Interviewer: The target is 2-amino-4-hydroxy-6-hydroxymethyldihydropteridine pyrophosphokinase from Alphaproteobacteria.

Target sequence: MYKLIYLGIGSNLNGKDNETPLQNCKKAIIELKKNINVSKISSWYKSEPVPVSNQPWFINCVVEINTNKSPLDLLDLVLSIEENFGRMRKKRNEARIIDIDIIDYKKKVIYERNKLITPHPRMHERSFVLLPFKELYPKWVHPIEKKGLQELIDNLTDKQKILKIGKK

Starting nanobody, numbered sequentially along the chain: EVQLVESGGGLVQPGRSLTLSCAASGFTFRYRVLGWYRQAPGKQRELVAAIYYDPTNYADSVKGRFTISRDNAKNSIYLQMNSLRPEDTALYYCAASTSPYFEDAYWGQGTQVTVSS

Predicted complex (target, then binder):
């Protein structure tokens, strides 16, 4: 059965062992591979924080996965991997070493109260999602907007600096 | 200039119906979960109903009696409240968020619903 699921992976903090954000993202992919099939990995992207600040730039990629896990079971896996990288502090935005988001789950519009929305509700404004996602699935069409990834990219209004820095 | 404005509240007798409306201005509610919350005197604010395009969610206490709906063209959501009970008395708030938790939500000012003989 053909199943297309896409995760966004990002980091802008060093890990506990002085691992770089890029190393954190690569470790997250290794942890995902222990549990699910990761069939495609995008190039790495480096992006300016939004809003602009003195925070380190983010490293991001998108991965394509294949799994029989339900959306909520996949969310549980993703959250457990994030937690293993580092405990969250009370300040939610500053606590995570790694972020793993479910971007798209089989083109389904999903709402689970207090848990999950797919497609990710902010993907349409995030170049660090749209650009790497387009690498993996250039003909993807948003199930709500009925717009392709290039049209979503063209509609971006912010001028966030973003650089493609290479392939895995 | 982002606003959510509720209307349609009032005093009604038990067993009657009301329709609440909420209109958004300064933004569209595309990509947002939309919801109705209520807060009764002395109680915490609670989710009554939420909608994300097609999927809906209802509090157990209102399931079967209340219906949430949305009208994208009018940038509005509605709460049809049937078979009202005294325990439905509360200040009802409209909310819109890009989070399933309603974090960083836009909130309306509320409209009062009072169910009393």
């Amino acid at each position: 059965m053909y199943k297309l699921i896409y995760l966004g992976i990002g980091s802008n903090l060093n890990g506990k062992d002085n691992e770089t954000p890029l190393q954190n993202c690569k470790k997250a992919i290794i942890e995902l591979k222990k549990n699910i099939n990761v069939s495609k990995i995008s190039s790495w992207y480096k992006s300016e924080p939004v809003p602009v600040s003195n925070q380190p730039w983010f490293i991001n990629c998108v991965v394509e996965i294949n799994t029989n896990k339900s959306p909520l079971d996949l969310l549980d896996l993703v959250l457990s991997i994030e937690e293993n990288f580092g405990r969250m502090r009370k300040k939610r935005n500053e606590a995570r070493i790694i972020d793993i988001d479910i971007i798209d789950y089989k083109k389904k519009v999903i709402y689970e109260r207090n848990k999950l929305i797919t497609p990710h509700p902010r993907m349409h404004e995030r170049s660090f999602v749209l650009l790497p996602f387009k690498e993996l699935y250039p003909k993807w069409v948003h199930p709500i907007e009925k717009k392709g990834l290039q049209e979503l990219i063209d509609n971006l209004t912010d001028k966030q600096k973003i650089l493609k820095i290479g392939k895995k | 200039e982002v606003q959510l404005v509720e209307s349609g509240g009032g005093l009604v007798q038990p067993g009657r119906s009301l329709t609440l409306s909420c209109a958004a201005s300064g933004f569209t509610f595309r990509y947002r979960v939309l919801g109705w919350y209520r807060q009764a005197p002395g109680k915490q604010r609670e989710l009554v109903a939420a909608i994300y395009y097609d999927p809906t969610n209802y509090a157990d206490s209102v399931k079967g009696r209340f219906t949430i709906s949305r009208d994208n063209a009018k940038n509005s959501i509605y709460l049809q409240m049937n078979s009202l009970r005294p325990e439905d008395t509360a200040l009802y708030y409209c909310a819109a968020s890009t989070s399933p938790y309603f974090e960083d939500a836009y909130w309306g000012q509320g409209t009062q619903v009072t169910v009393s003989s």

Designer: Every structure and binding effect here is computed rather than measured.

Interviewer: How would binding shift if the nanobody took on N57->L?

Designer: It would likely weaken. The binder's N57, in CDR2, lies against the target's R113 and hydrogen-bonds to it. With leucine, no reliable binding pose emerges, perhaps because a hydrocarbon side chain offers arginine no polar partner. The starting design remains the running best.

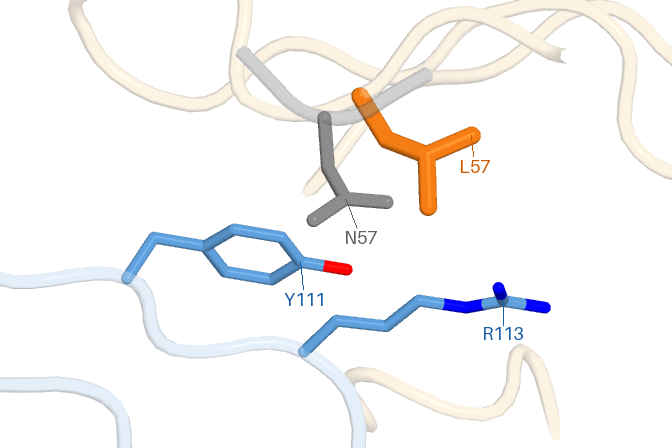
N57->L beside target Y111 and R113, with the old side chain in gray, the new one in orange and target residues in blue. Dashes in these pictures mark polar contacts in a single prediction; the description keeps to bonds found in a majority of the models.

Interviewer: Is the R30->S design better, worse or the same as the running best?

Designer: Better, by prediction, so it is kept. R30 in the binder's CDR1 rests against the target's E145 and forms a salt bridge with it. Serine makes a hydrogen bond to E145 instead, and binder Y53 gains contact with target V109. A small polar group apparently serves this glutamate well enough without a positive charge.

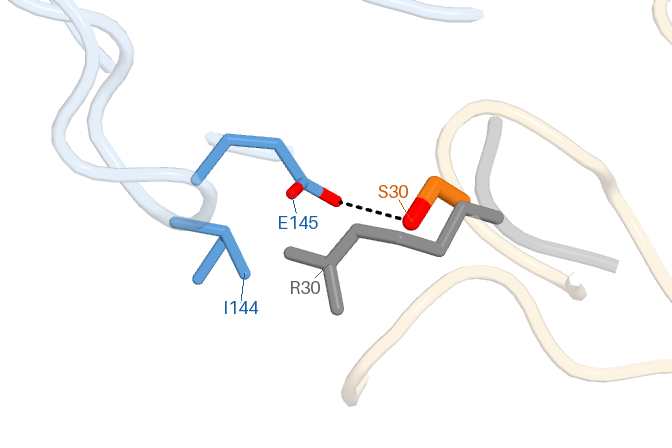
R30->S with target I144 and E145.

Interviewer: Does N57->D reduce the binder's hold on the target?

Designer: No, the predicted hold becomes firmer, and this change is carried forward. Aspartate has nearly the shape of asparagine but is negatively charged, so the hydrogen bond to target R113 becomes a salt bridge, the likely source of the gain. D57 also lies against target Y111 and R113. Elsewhere, the backbone of binder Y58 hydrogen-bonds to R113, and binder T98 picks up contact with target P121.

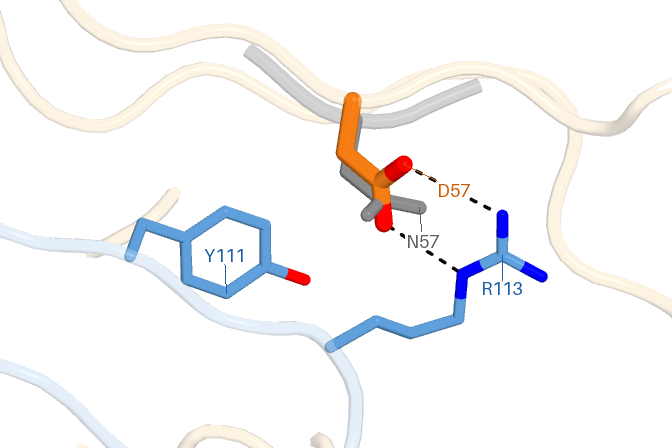
N57->D with target Y111 and R113.

Interviewer: Suppose Y101->S were present. Would this be a poorer binder?

Designer: No, it is modelled as a better one and becomes the running best. Y101, in the binder's CDR3, touches target N114 and hydrogen-bonds to its backbone. Serine keeps the contact and loses the bond. The contacts alone don't explain the improvement, though a bulky ring may be awkward to accommodate here.

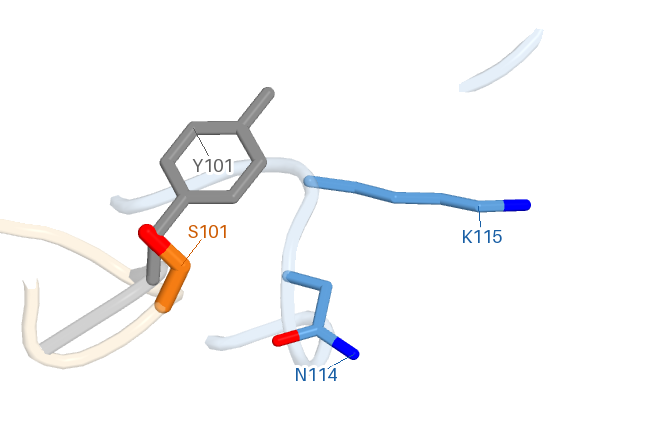
Y101->S with target N114 and K115.

Interviewer: Is Y31->H/P100->Y expected to increase affinity?

Designer: No, a large decrease is expected, and neither change is kept. In the running best, Y31 of CDR1 sits against target H124 and E145. P100 of CDR3 lies along target N114, K115, L116 and I117, with a hydrogen bond between its backbone and that of N114. The new design has no dependable pose. Losing proline's rigidity could unsettle CDR3, but either change might be responsible.

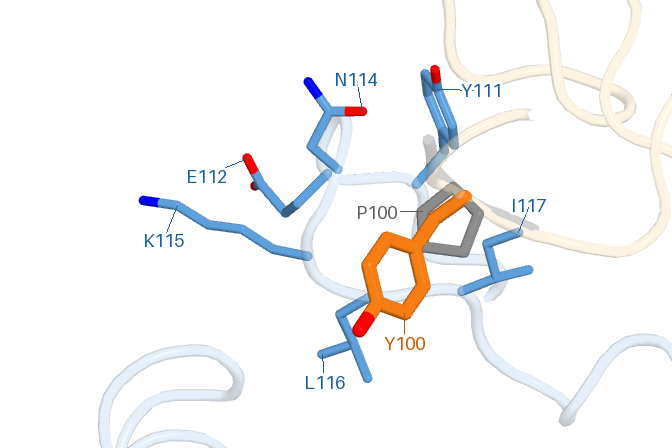
P100->Y with target Y111, E112 and N114 through I117.

Interviewer: Does the Y52->I/Y53->G design bind less or more avidly than the running best?

Designer: More avidly, the prediction says, so both CDR2 changes go forward. Binder Y52 contacts target V109, Y111, I117 and I144 and hydrogen-bonds to the backbone of P119, whereas isoleucine retains only Y111 and I144. Binder Y53 leans on V109 and I144, whereas glycine just grazes I144.

Binder Y31 gains a backbone hydrogen bond to target E145, while binder P55 and D57 lose their packing against target Y111 and R113, respectively. With so much contact lost, the gain is hard to explain. Glycine may let the loop settle more comfortably, but this design doesn't separate the two changes.

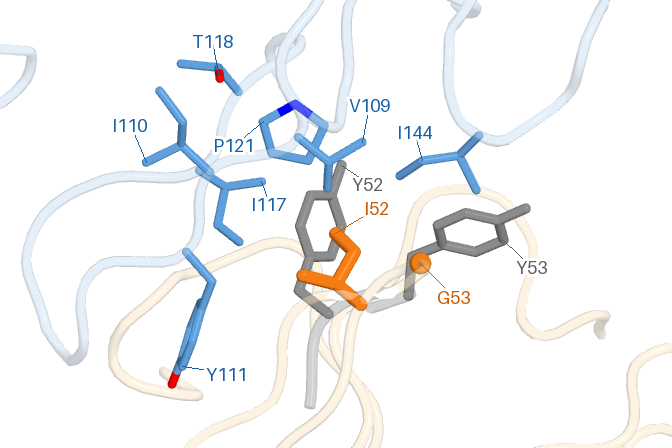
Y52->I/Y53->G with target residues including V109, Y111, I117 and I144.

Interviewer: How would binding shift with F102->W?

Designer: It would likely weaken, so F102 stays. This CDR3 phenylalanine only brushes target Y111. Tryptophan hydrogen-bonds to Y111, but the backbone of binder P100 loses its own bond to that residue. The larger ring seems to trade an existing interaction for a less useful one.

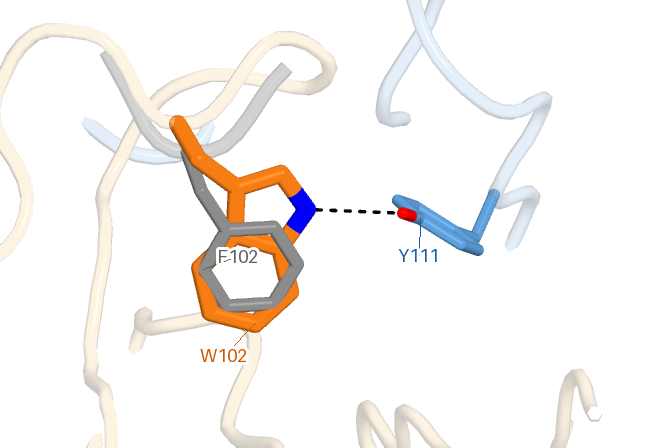
F102->W with target Y111.

Interviewer: Is D57->N better, worse or the same for binding?

Designer: Far worse, by prediction. Binder D57 rests against target Y111 and forms the salt bridge with R113, and with asparagine back the binder can't be placed with confidence. Since the two side chains are so alike in shape, this points to the charge. The starting design does have a pose with N57, so the intervening changes may have increased reliance on that bridge. D57 stays.

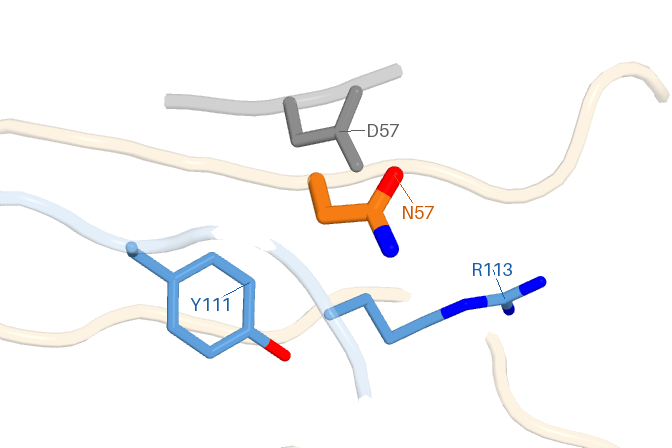
D57->N with target Y111 and R113.

Interviewer: Does S101->H loosen the binder's hold?

Designer: Yes, the computed hold is reduced, and serine is retained. Histidine keeps serine's contact with target N114 and adds a hydrogen bond to its backbone, while binder D57 regains packing against target R113. Those gains don't account for a loss. Still, tyrosine makes the same bond and also trails serine, which suggests that a ring here costs more than the bond returns.

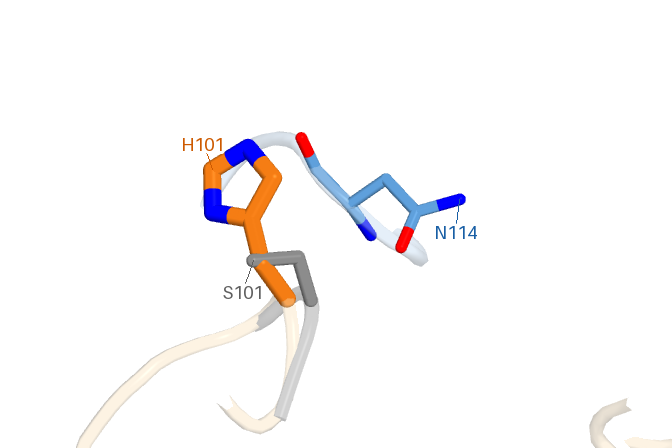
S101->H with target N114.

Interviewer: Suppose the binder carried Y31->T. Would it be poorer?

Designer: Yes, a poorer binder is predicted, so Y31 remains. In the running best, this tyrosine touches target H124, H142, E145 and L152 and has a backbone hydrogen bond to E145. Threonine keeps only the contacts with H124 and E145. Binder D57 again gains packing against target R113, but that apparently can't make up for the ring's reach.

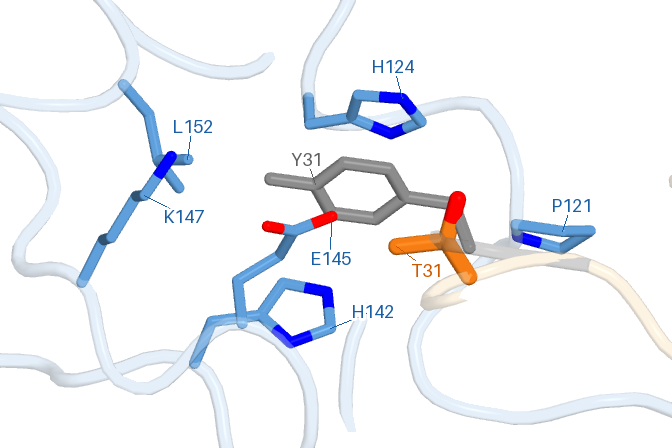
Y31->T with target residues including H124, H142, E145 and L152.

Interviewer: Is Y31->N expected to raise affinity?

Designer: No, a large drop is expected, and the change is set aside. Asparagine hydrogen-bonds to target H124 and H142, and binder I52 gains contact with target I117. However, of the tyrosine's packing partners only H124 remains, and the backbone bond to E145 is gone. This patch appears to favor broad aromatic contact over hydrogen bonds from a small amide, which must shed water to make them.

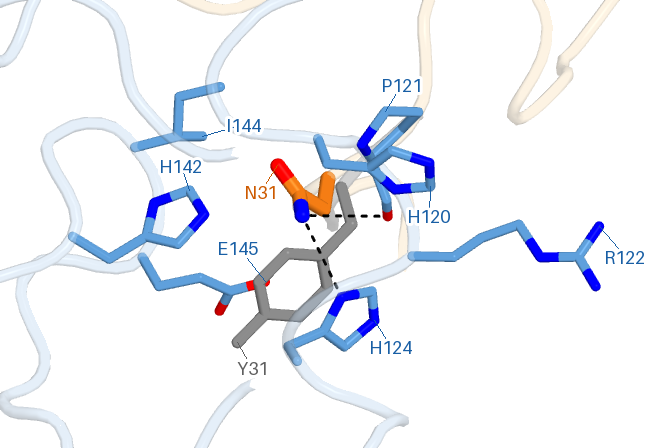
Y31->N with target residues including H124, H142 and E145.

Interviewer: Does the S101->G design bind less or more avidly than the running best?

Designer: About equally avidly in the prediction, so the running best keeps serine. Binder S101 lies against target N114, while glycine hardly reaches it. That side-chain contact therefore seems to matter little, and serine's advantage over tyrosine and histidine probably comes from being small.

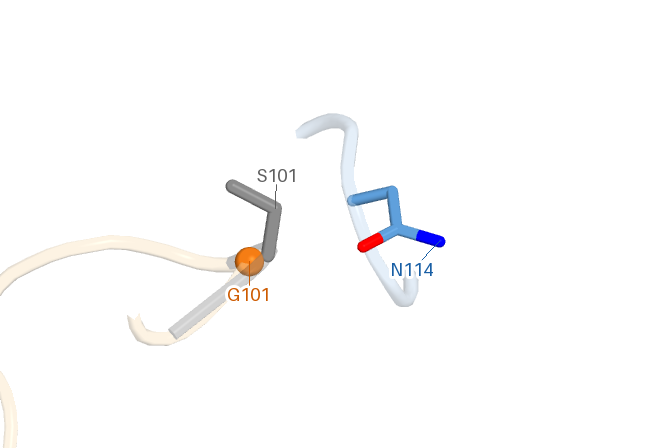
S101->G with target N114.

Interviewer: What would happen to binding with Y31->S/P100->Y?

Designer: It would likely weaken greatly, and neither change is adopted. Serine removes the binder ring that spans target H124, H142, E145 and L152. Tyrosine replaces the proline that fits along target N114 through I117, with backbone hydrogen bonds to Y111 and N114. No trustworthy pose emerges, so the new contacts are unknown. Both designs containing P100->Y fare badly, but both also lose Y31, so the proline's share is uncertain.

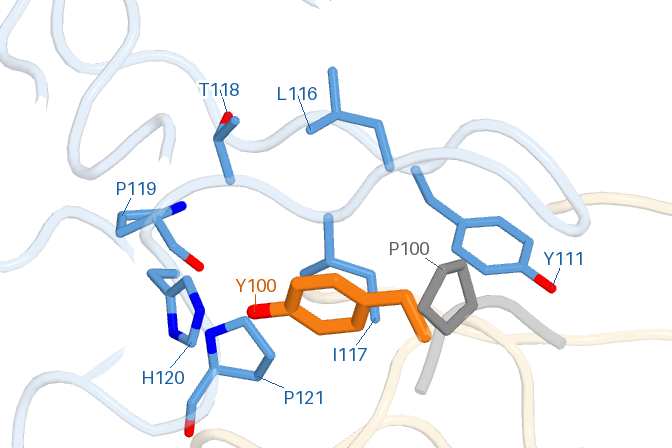
P100->Y, with the variant laid onto the earlier design's pose, beside target Y111 and L116 through P121.

Interviewer: Is G53->I better, worse or the same as the running best?

Designer: It is predicted to be far worse, so G53 stays. Isoleucine presses against target I144, which glycine scarcely touches. Its binder neighbors also change partners: I52 gains target V109, T56 gains target Y111, and P55 loses V109. A bulky, branched side chain may push CDR2 into a less favorable arrangement, which would fit the earlier improvement when Y53 is removed as part of a pair.

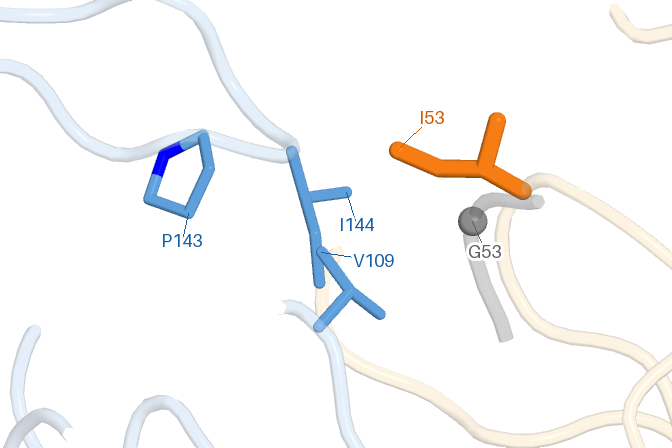
G53->I with target V109, P143 and I144.

Interviewer: Does I52->Y/P55->V reduce the hold on the target?

Designer: No, the modelled hold becomes firmer, and both changes are kept. Binder I52 touches target Y111 and I144. The restored tyrosine gives up Y111 but covers V109, I117, T118 and I144, and recovers the hydrogen bond to the backbone of P119. At binder position 55, valine contacts V109 just as proline does. Tyrosine's reach and hydroxyl offer a plausible explanation, but valine could also relax the loop, so neither gets sole credit.

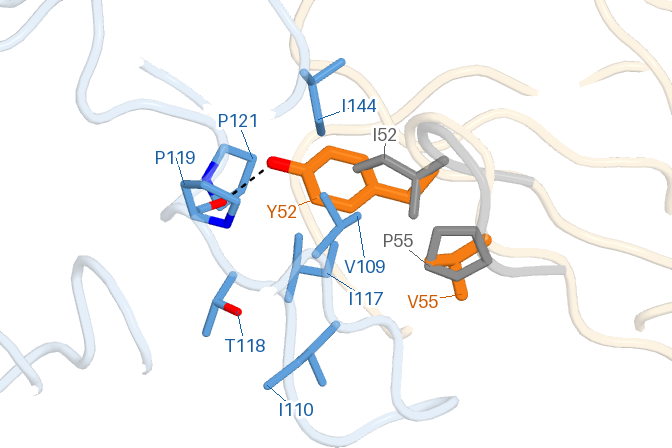
I52->Y/P55->V with target residues including V109, I117, T118, P119 and I144.

Interviewer: Which design is the best overall?

Designer: That last one, which carries R30->S/Y53->G/P55->V/N57->D/Y101->S, with position 52 back at its original tyrosine. It is predicted to bind far better than the start, and its interface is modelled with confidence.

Final sequence: EVQLVESGGGLVQPGRSLTLSCAASGFTFSYRVLGWYRQAPGKQRELVAAIYGDVTDYADSVKGRFTISRDNAKNSIYLQMNSLRPEDTALYYCAASTSPSFEDAYWGQGTQVTVSS

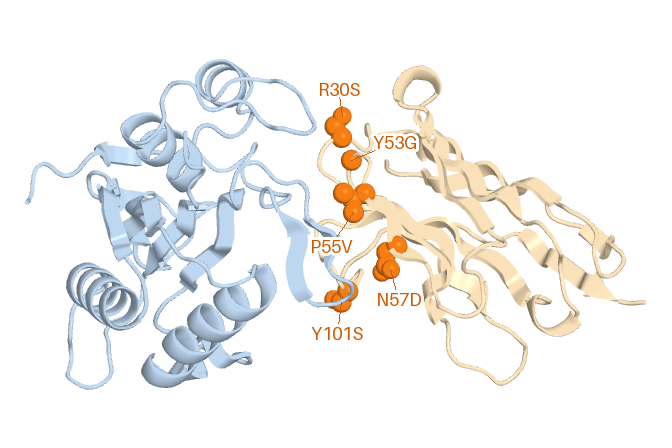
The whole final complex, with the target in pale blue, the binder in pale orange and the side chains that differ from the start as orange spheres.

Interviewer: What does this target want from a binder?

Designer: The predictions most clearly favor tyrosine at binder position 31, spread across target H124, H142, E145 and L152, and a negatively charged aspartate at 57, paired with target R113.

They also favor a CDR2 with Y52, G53 and V55 over the hydrophobic patch of target V109, I117 and I144, although Y52 and V55 are supported only as a pair. Binder P100 lies along target N114 through I117 and seems worth preserving, though it is never changed alone. Small side chains suit binder positions 30 and 101: serine at the former, serine or glycine at the latter.

The remaining modelled contacts are untested. Binder V33 and A50 meet target Y111, binder L47 and the Y58 backbone meet target R113, and binder T98 meets target P121 and R122.

The predictions argue against small polar replacements at 31, neutral residues at 57, branched bulk at 53, rings at 101 and tryptophan at 102. At 31, 101 and 102, designs with new hydrogen bonds still fare worse, so a side chain's size and fit appear to matter more there than an added bond.